# Substitutions in a minibinder against ribosomal protein bS6

The target was small ribosomal subunit protein bS6 from Campylobacterales.

Target sequence: MSRIRHYETMFIVKPTLSDEETVAQIELVKTNIEKNGGEIVACDDMGSRPLAYEIDKHKRGHYYIAYFKAPTEAILELERNYRINENIIRFIFIKYENNREMGAYNNMCEVALKKAAK

Starting binder sequence: SAEEEINLLFAKLAKVLEEIRKDPNMSDEEYDKKMKEAEDLVDDILGLMVESNLIDEFRIEYSFQRNQIQEVKKERKEIKAKKKQ

A model of the two together, with the target as the first chain:
């Protein structure tokens, strides 16, 4: 008996993967979201970027953001999926709940969707 | 410049969150005031990013700071739960 909530996940793929391997990792994350009852609303491929601070000797990473809806308990399994995946060097989840937060969420989704359509 | 203004607001947000973390015995009234200030700052930052067409430049920092707000809230909850034991 789970309530659907609005989430963002931002994750960083390690820079040593090929482009094809990076795409495979991104698709694996999306698949895991869907397998856990999630629905992807928008995605934002931020590309390879310098890290604000070094992570495990890496100075760069491939940043990707997925906006999704999911039952609250899905997050625990998704965190586990990230923790066991050696190709994901960092991740966060952001829950958007109140009206102020949902305004931000909707704005970010719209921007991501417009960016993808171009 | 809008970039300088956004960076100043990020710095102010980080300072507010640090003030909460440094004082685990902060009163509920003071905590609520500071957390509201943090949330107002993150909303102001997004507004400037949108107005100035700087979403891509600051998108990652914005998400990290939203995550920090969540972490500070979680830490506060844990501190209060331990004091009830």
């Amino acid at each position: 008996m789970s309530r659907i909530r609005h989430y963002e996940t931002m994750f960083i793929v390690k820079p040593t993967l090929s482009d094809e391997e990076t795409v495979a990792q991104i698709e694996l994350v999306k698949t895991n979201i869907e397998k856990n009852g999630g629905e992807i609303v928008a995605c934002d491929d931020m590309g390879s970027r310098p890290l604000a601070y070094e992570i495990d000797k890496h100075k760069r990473g491939h940043y990707y953001i997925a906006y999704f809806k999911a039952p609250t308990e899905a997050i625990l399994e998704l965190e586990r999926n990230y923790r066991i995946n050696e190709n994901i060097i960092r991740f966060i989840f952001i829950k958007y709940e109140n009206n102020r937060e949902m305004g931000a969420y909707n704005n970010m989704c719209e921007v991501a969707l417009k960016k993808a359509a171009k | 410049s809008a970039e300088e203004e956004i960076n100043l607001l990020f710095a102010k947000l980080a300072k507010v969150l640090e003030e909460i973390r440094k004082d685990p015995n902060m009163s509920d009234e003071e905590y609520d005031k500071k957390m509201k200030e943090a949330e107002d700052l993150v909303d102001d930052i997004l507004g400037l990013m949108v107005e100035s067409n700087l979403i891509d430049e600051f998108r990652i920092e914005y998400s990290f700071q939203r995550n920090q707000i969540q972490e500070v809230k979680k830490e506060r909850k844990e501190i209060k739960a331990k004091k009830k034991q």

All structures and changes in binding described here were computational predictions, and none was checked by experiment.

## 1. K36Q/D56L

Carrying K36Q/D56L, the binder was predicted to bind far worse than its parent, the starting design. On binder helix 2, Q36 removed a positive charge from beside target R100 but only grazed that residue. On helix 3, D56 had formed a salt bridge with target K115, despite lying near the like-charged target D44. L56 instead rested against target V111 and K115. Losing the ion pair may have been costly, although the two substitutions were not separated.

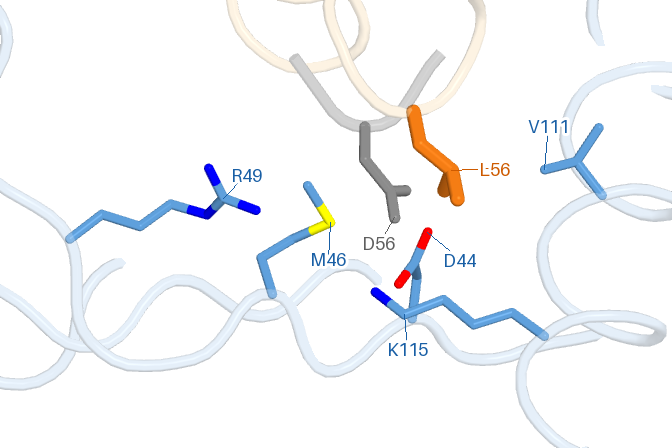
D56L near target D44, V111 and K115, with the old side chain in gray, the new one in orange and target residues in blue. Only one of the repeated predictions is pictured each time, with dashes for its possible hydrogen bonds; a bond that most other predictions lack is treated as absent in the text.

## 2. K36R/I55R

K36R/I55R left predicted binding essentially unchanged. R36 kept the positive charge and made no lasting target contact. On helix 3, R55 preserved the isoleucine's contact with target V111, as arginine's long aliphatic stem allows, and added a hydrogen bond to target N107. Binder D43 stopped packing against target R100. The new hydrogen bond brought no evident net benefit, and the parent was kept.

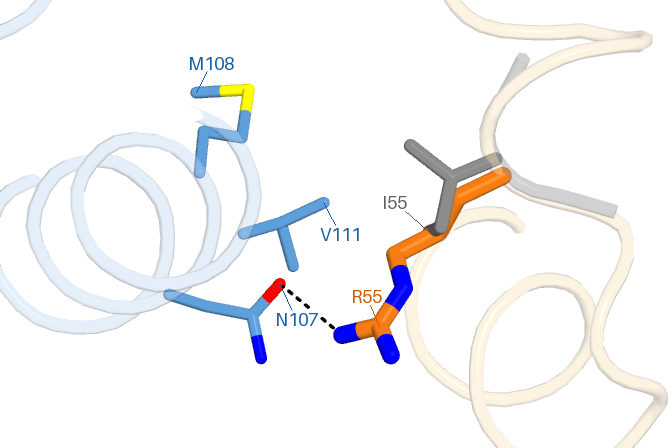
I55R with target N107, M108 and V111.

## 3. R59Q/I60R

Against the parent, R59Q/I60R lost heavily on predicted binding. Both positions lay on helix 3, facing the target's strands. R59 had formed a salt bridge with target E8, hydrogen-bonded to target Y67 and lain against target M46, I65 and M108. I60 had contacted target M10, R49 and Y63. The variant could not be placed on the target with confidence, so its contacts were unknown. Removing the partner of E8 while putting a positive charge near R49 was a plausible cause.

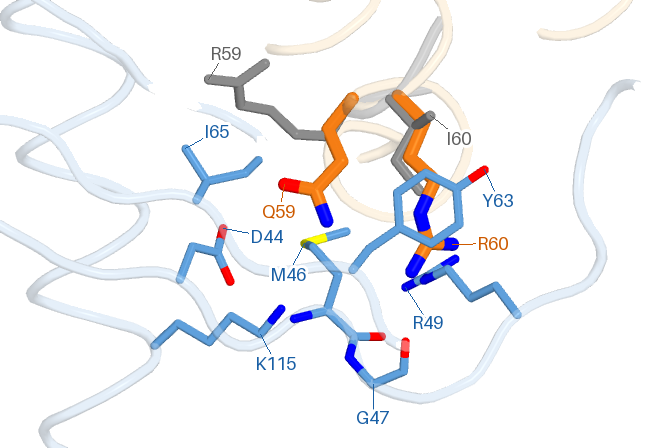
R59Q/I60R overlaid on the parent's pose, with target D44, M46, R49, Y63 and I65.

## 4. D56L/R59N

The D56L/R59N variant was predicted to bind much less avidly than the parent. L56 again traded the salt bridge with target K115 for packing. The short, neutral N59 hydrogen-bonded to target D44 and touched M46, but no longer reached target E8, I65, Y67 or M108. Binder V50 gained contact with target N107, while binder S63 lost target M10. These new contacts apparently could not replace two salt bridges and most of the arginine's packing.

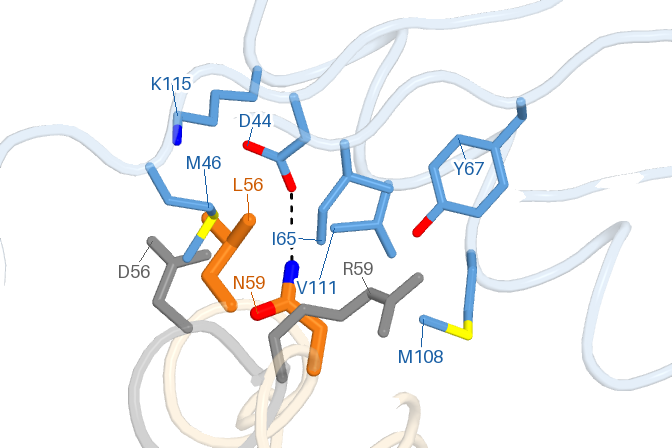
D56L/R59N with target D44, M46, I65, Y67, M108 and K115.

## 5. D40Y/S63L

After D40Y/S63L, the binder showed a large loss in predicted affinity. On helix 2, D40 had paired with target R100, whereas Y40 found no stable partner. On helix 3, S63 had hydrogen-bonded to target E8 and touched M10. L63 contacted both but had no hydroxyl to offer the carboxylate. Binder I55, R59 and R66 also lost packing contacts, suggesting that the bulkier leucine disturbed the seating of helix 3.

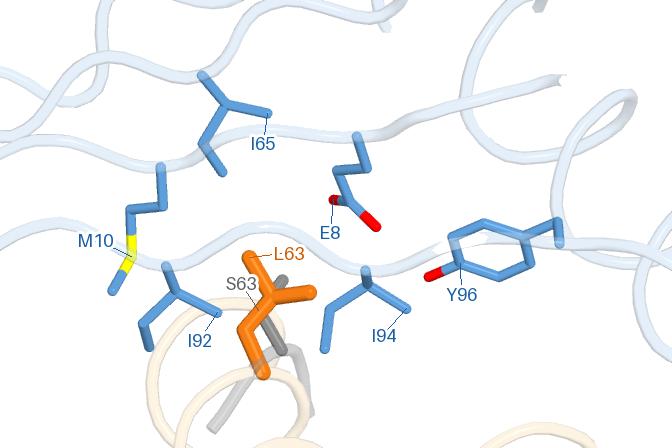
S63L with target E8, M10, I65, I92 and I94.

## 6. K36D/E61R

K36D/E61R improved predicted binding, and the variant became the new parent. D36 turned a like-charge encounter with target R100 into a salt bridge. Position 61, on helix 3, made no persistent target contact as either glutamate or arginine. Binder L46 gained contact with target M108, and binder K73 replaced R66 as the salt-bridge partner of target E101, while binder D43 lost its packing against R100. Better charge matching around R100 was the simplest explanation, though an indirect contribution from R61 could not be excluded.

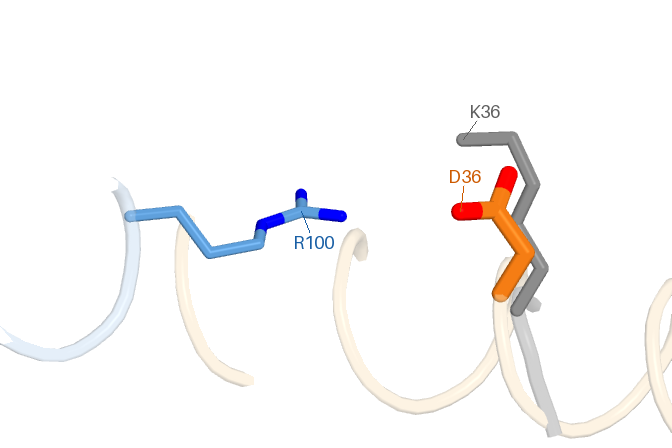
K36D beside target R100.

## 7. R59K/Q70D

Carrying R59K/Q70D, the binder was predicted to bind far worse than the parent. K59 kept the salt bridge with target E8 and the packing against I65 and M108, but lost target M46 and Y67. Further along helix 3, Q70 had hydrogen-bonded to the backbone of target F93 and K95 and touched I94. The shorter D70, which lacks an amide donor, only brushed these residues. Binder R66 gained a hydrogen bond to the K95 backbone and took target E101 back from binder K73. The lost grip of Q70 on the strand may have mattered most.

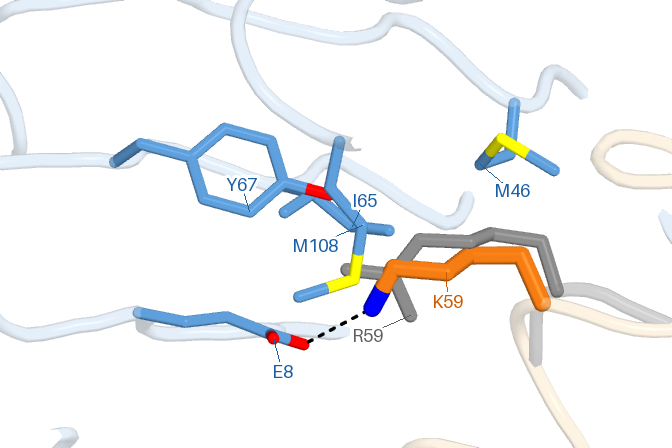
R59K with target E8, M46, I65, Y67 and M108.

## 8. D36K/D56E

D36K/D56E weakened predicted binding. Restoring K36 removed that position's salt bridge with target R100, and the bridges from binder E39 to R100 and from binder K73 to target E101 also disappeared. E56 remained near target D44, kept target K115 and reached a second cation, target R49. The losses around R100 seemed to outweigh this extra pairing, although the longer acid at 56 might have carried its own cost.

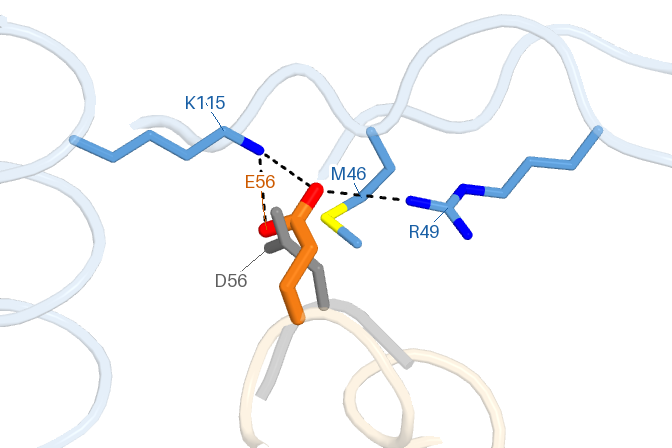
D56E with target M46, R49 and K115.

## 9. I55Y/N67Y

Against the parent, I55Y/N67Y won on predicted binding. Both substitutions placed aromatic rings on helix 3. Y55 kept the contact with target V111 and extended it to M108, on the same target helix. Binder N67 had touched only target I92, whereas the tyrosine covered both I92 and I94. Broader burial of these two nonpolar patches likely explained the gain, but the share of each ring was unknown. This variant became the parent.

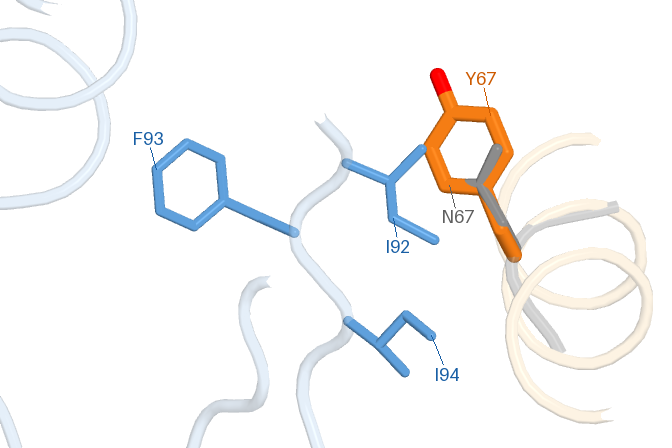
N67Y with target I92, F93 and I94.

## 10. R59K/Y62L

The R59K/Y62L variant was predicted to bind about as well as the parent, which was retained. Here K59 preserved the salt bridge with target E8, the hydrogen bond to target Y67 and the packing against M46 and I65. Target M108 lost contact with both position 59 and position 62 on helix 3, where leucine fell short of the tyrosine's reach. Lysine could therefore serve at 59, which pointed toward Q70D as the problem in variant 7, although the parents differed.

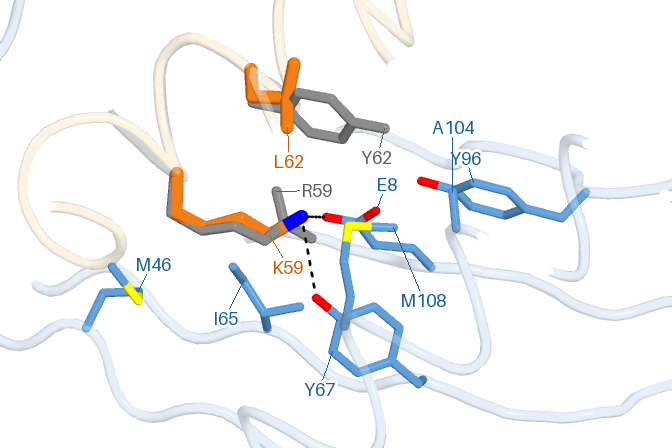
R59K/Y62L with target E8, M46, I65, Y67 and M108.

## 11. E39K/K77A

After E39K/K77A, predicted affinity stayed level with the parent's. On helix 2, E39 had packed against and paired with target R100, but also lay near the like-charged target E101. K39 made only a backbone hydrogen bond to R100. Position 77, on helix 3, stayed clear of the target before and after, and binder K73 lost its bridge to E101. The attraction and repulsion felt by E39 may have roughly cancelled. Neither substitution was carried forward.

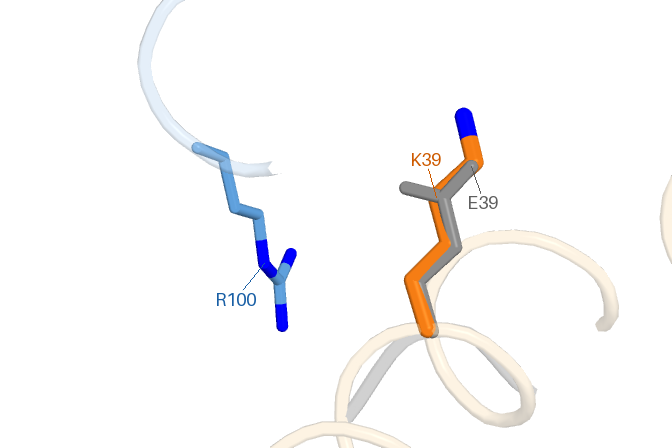
E39K beside target R100.

## 12. I60A/Y67F

I60A/Y67F made no appreciable difference to predicted binding. A60 still touched target M10 and Y63 but gave up M46 and R49. F67 covered target I92 and I94 as the tyrosine had, suggesting that the ring mattered more than its hydroxyl. Binder D36 also regained its salt bridge with target R100, which was absent from the current parent's model. Position 60 appeared to tolerate a small side chain, and the parent was kept.

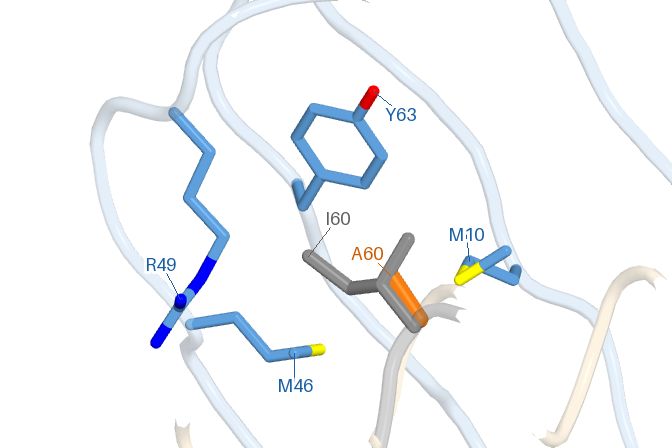
I60A with target M10, M46, R49 and Y63.

## 13. L46Q/S63L

Carrying L46Q/S63L, the binder was predicted to bind much worse than the parent. On helix 2, Q46 kept the leucine's contacts with target A104 and M108 and added hydrogen bonds to target N107 and the A104 backbone. L63 touched target E8, M10, I65, I92 and I94, but again lost the serine's hydrogen bond to E8. Binder I60 lost target M10 and R49. Despite new contacts here and elsewhere, crowding the E8 carboxylate with a nonpolar group probably cost more than the packing returned.

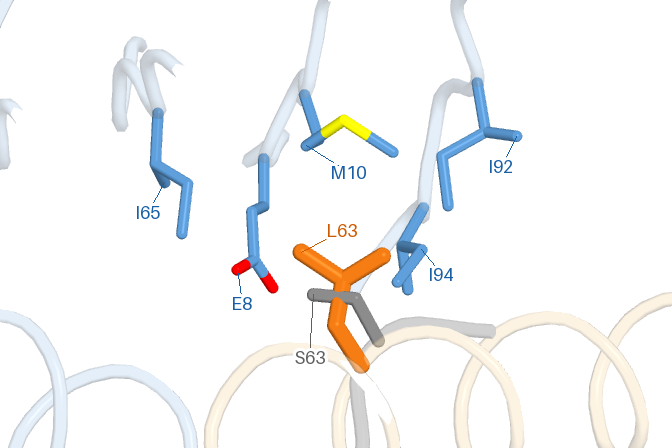
S63L with target E8, M10, I65, I92 and I94.

## 14. D56A/R59M

D56A/R59M weakened predicted binding. A56 kept a backbone hydrogen bond to target R49 but lost the salt bridge with K115 and the contact with M46. M59 retained only target M108, having no charge to pair with E8. Binder Y55 left M108 and hydrogen-bonded to target D44 and Y67, perhaps compensating in part. As in variant 4, neutralizing both positions removed two salt bridges, the likely source of the loss.

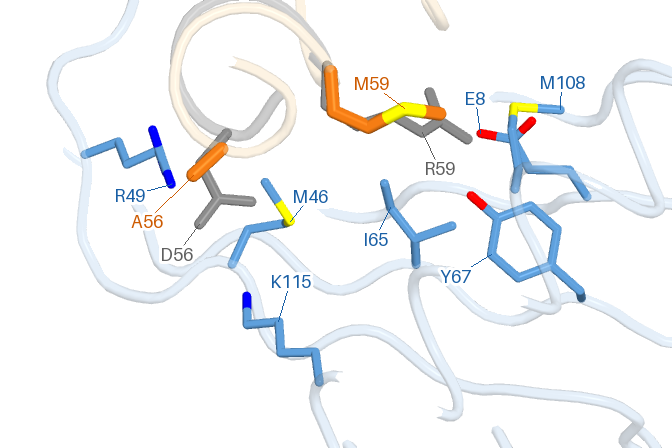
D56A/R59M with target E8, M46, R49, I65, Y67, M108 and K115.

## 15. S63M/Q70I

Against the parent, S63M/Q70I lost by a wide margin on predicted binding. M63 lay against target E8, M10 and I94 without the serine's hydrogen bond. I70 touched target I94 but could not replace the glutamine's hydrogen bonds to the F93 and K95 backbone. Binder I60 lost target M10, and binder R66 and Y67 lost I94. Both substitutions exchanged specific polar bonds for nonpolar contact, and either could have caused the drop.

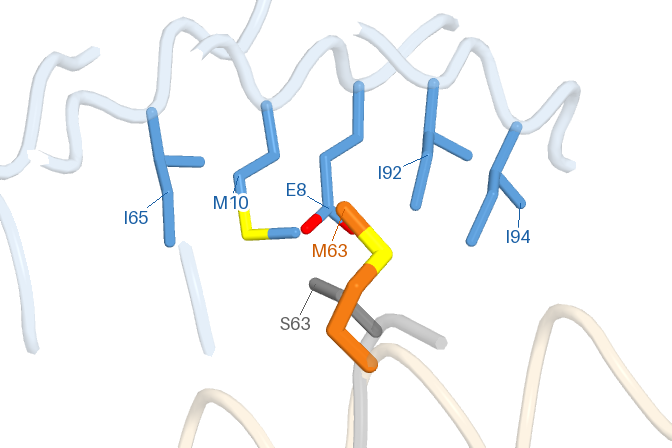
S63M with target E8, M10, I65, I92 and I94.

## 16. E39P/R66M

The E39P/R66M variant was expected to bind about as avidly as the parent, and was not adopted. P39 gave up the salt bridge and kept only a glancing contact with target R100. On helix 3, M66 packed against target I94 and Y96 just as the arginine had, implying that a long aliphatic chain sufficed there. Binder Q70 lost its hydrogen bond to target F93 but gained contact with I94, and binder K73 lost target E101, with no evident net penalty.

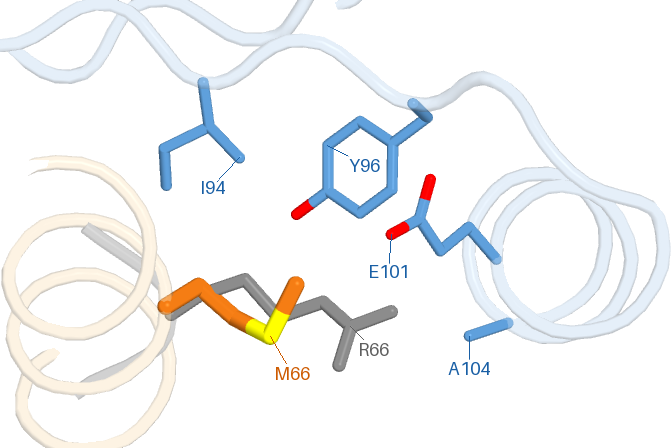
R66M with target I94, Y96, E101 and A104.

## 17. Y62P/K73R

After Y62P/K73R, the binder showed a steep fall in predicted affinity. R73, on helix 3, preserved the salt bridge with target E101. P62 lost the tyrosine's contact with target M108, as did binder Y55. Since L62 had lost that contact without penalty in variant 10, the contact alone hardly explained the result. More likely, proline, which lacks a backbone NH, distorted the helix that carried most of the interface.

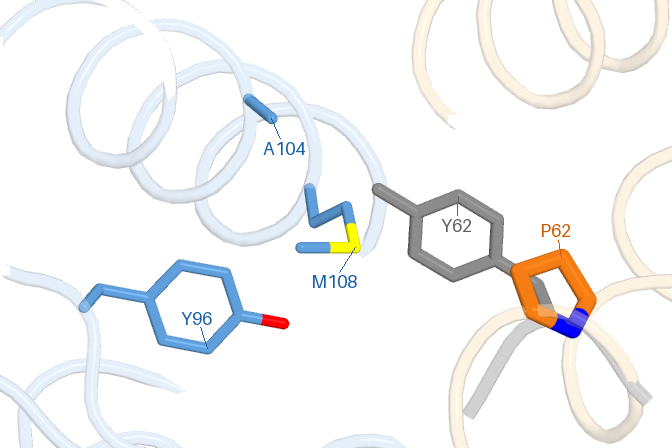
Y62P with target Y96, A104 and M108.

## Final design

The best design was variant 9, which carried K36D/I55Y/E61R/N67Y relative to the start. It was predicted to bind far better than the starting design, and its interface was modelled with confidence.

Final binder sequence: SAEEEINLLFAKLAKVLEEIRKDPNMSDEEYDKKMDEAEDLVDDILGLMVESNLYDEFRIRYSFQRYQIQEVKKERKEIKAKKKQ

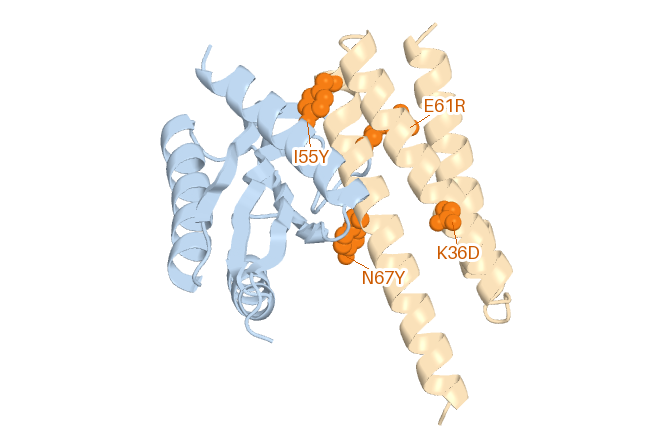
The final complex, with the target in pale blue, the binder in pale orange and the side chains that differ from the start as orange spheres.

## What the predictions favored

Binder helix 3 carried most of the interface. Because substitutions came in pairs, the preferences of individual positions remained inferences. The predictions favored a long cation at 59, either arginine or lysine, and a small hydrogen-bonding serine at 63, both directed at target E8. They also favored keeping D56 opposite target K115 and Q70 against the backbone of target F93 and K95.

Around these polar anchors, aromatic rings suited binder position 55, over target M108 and V111, and position 67, over target I92 and I94. Binder F64 contacted target M10, Y63, R90 and I92 but was never varied. Alanine at 60, leucine at 62 and methionine at 66 were tolerated. On helix 2, the models favored acidic residues facing target R100, including D40, D43 and probably D36, although the D36 salt bridge was absent from the final model and E39 appeared dispensable.

The predictions argued against bulky nonpolar residues at 63, neutral residues at 56 and 59, loss of the glutamine at 70, and proline within helix 3. Extra packing did not appear to repay the loss of these anchors.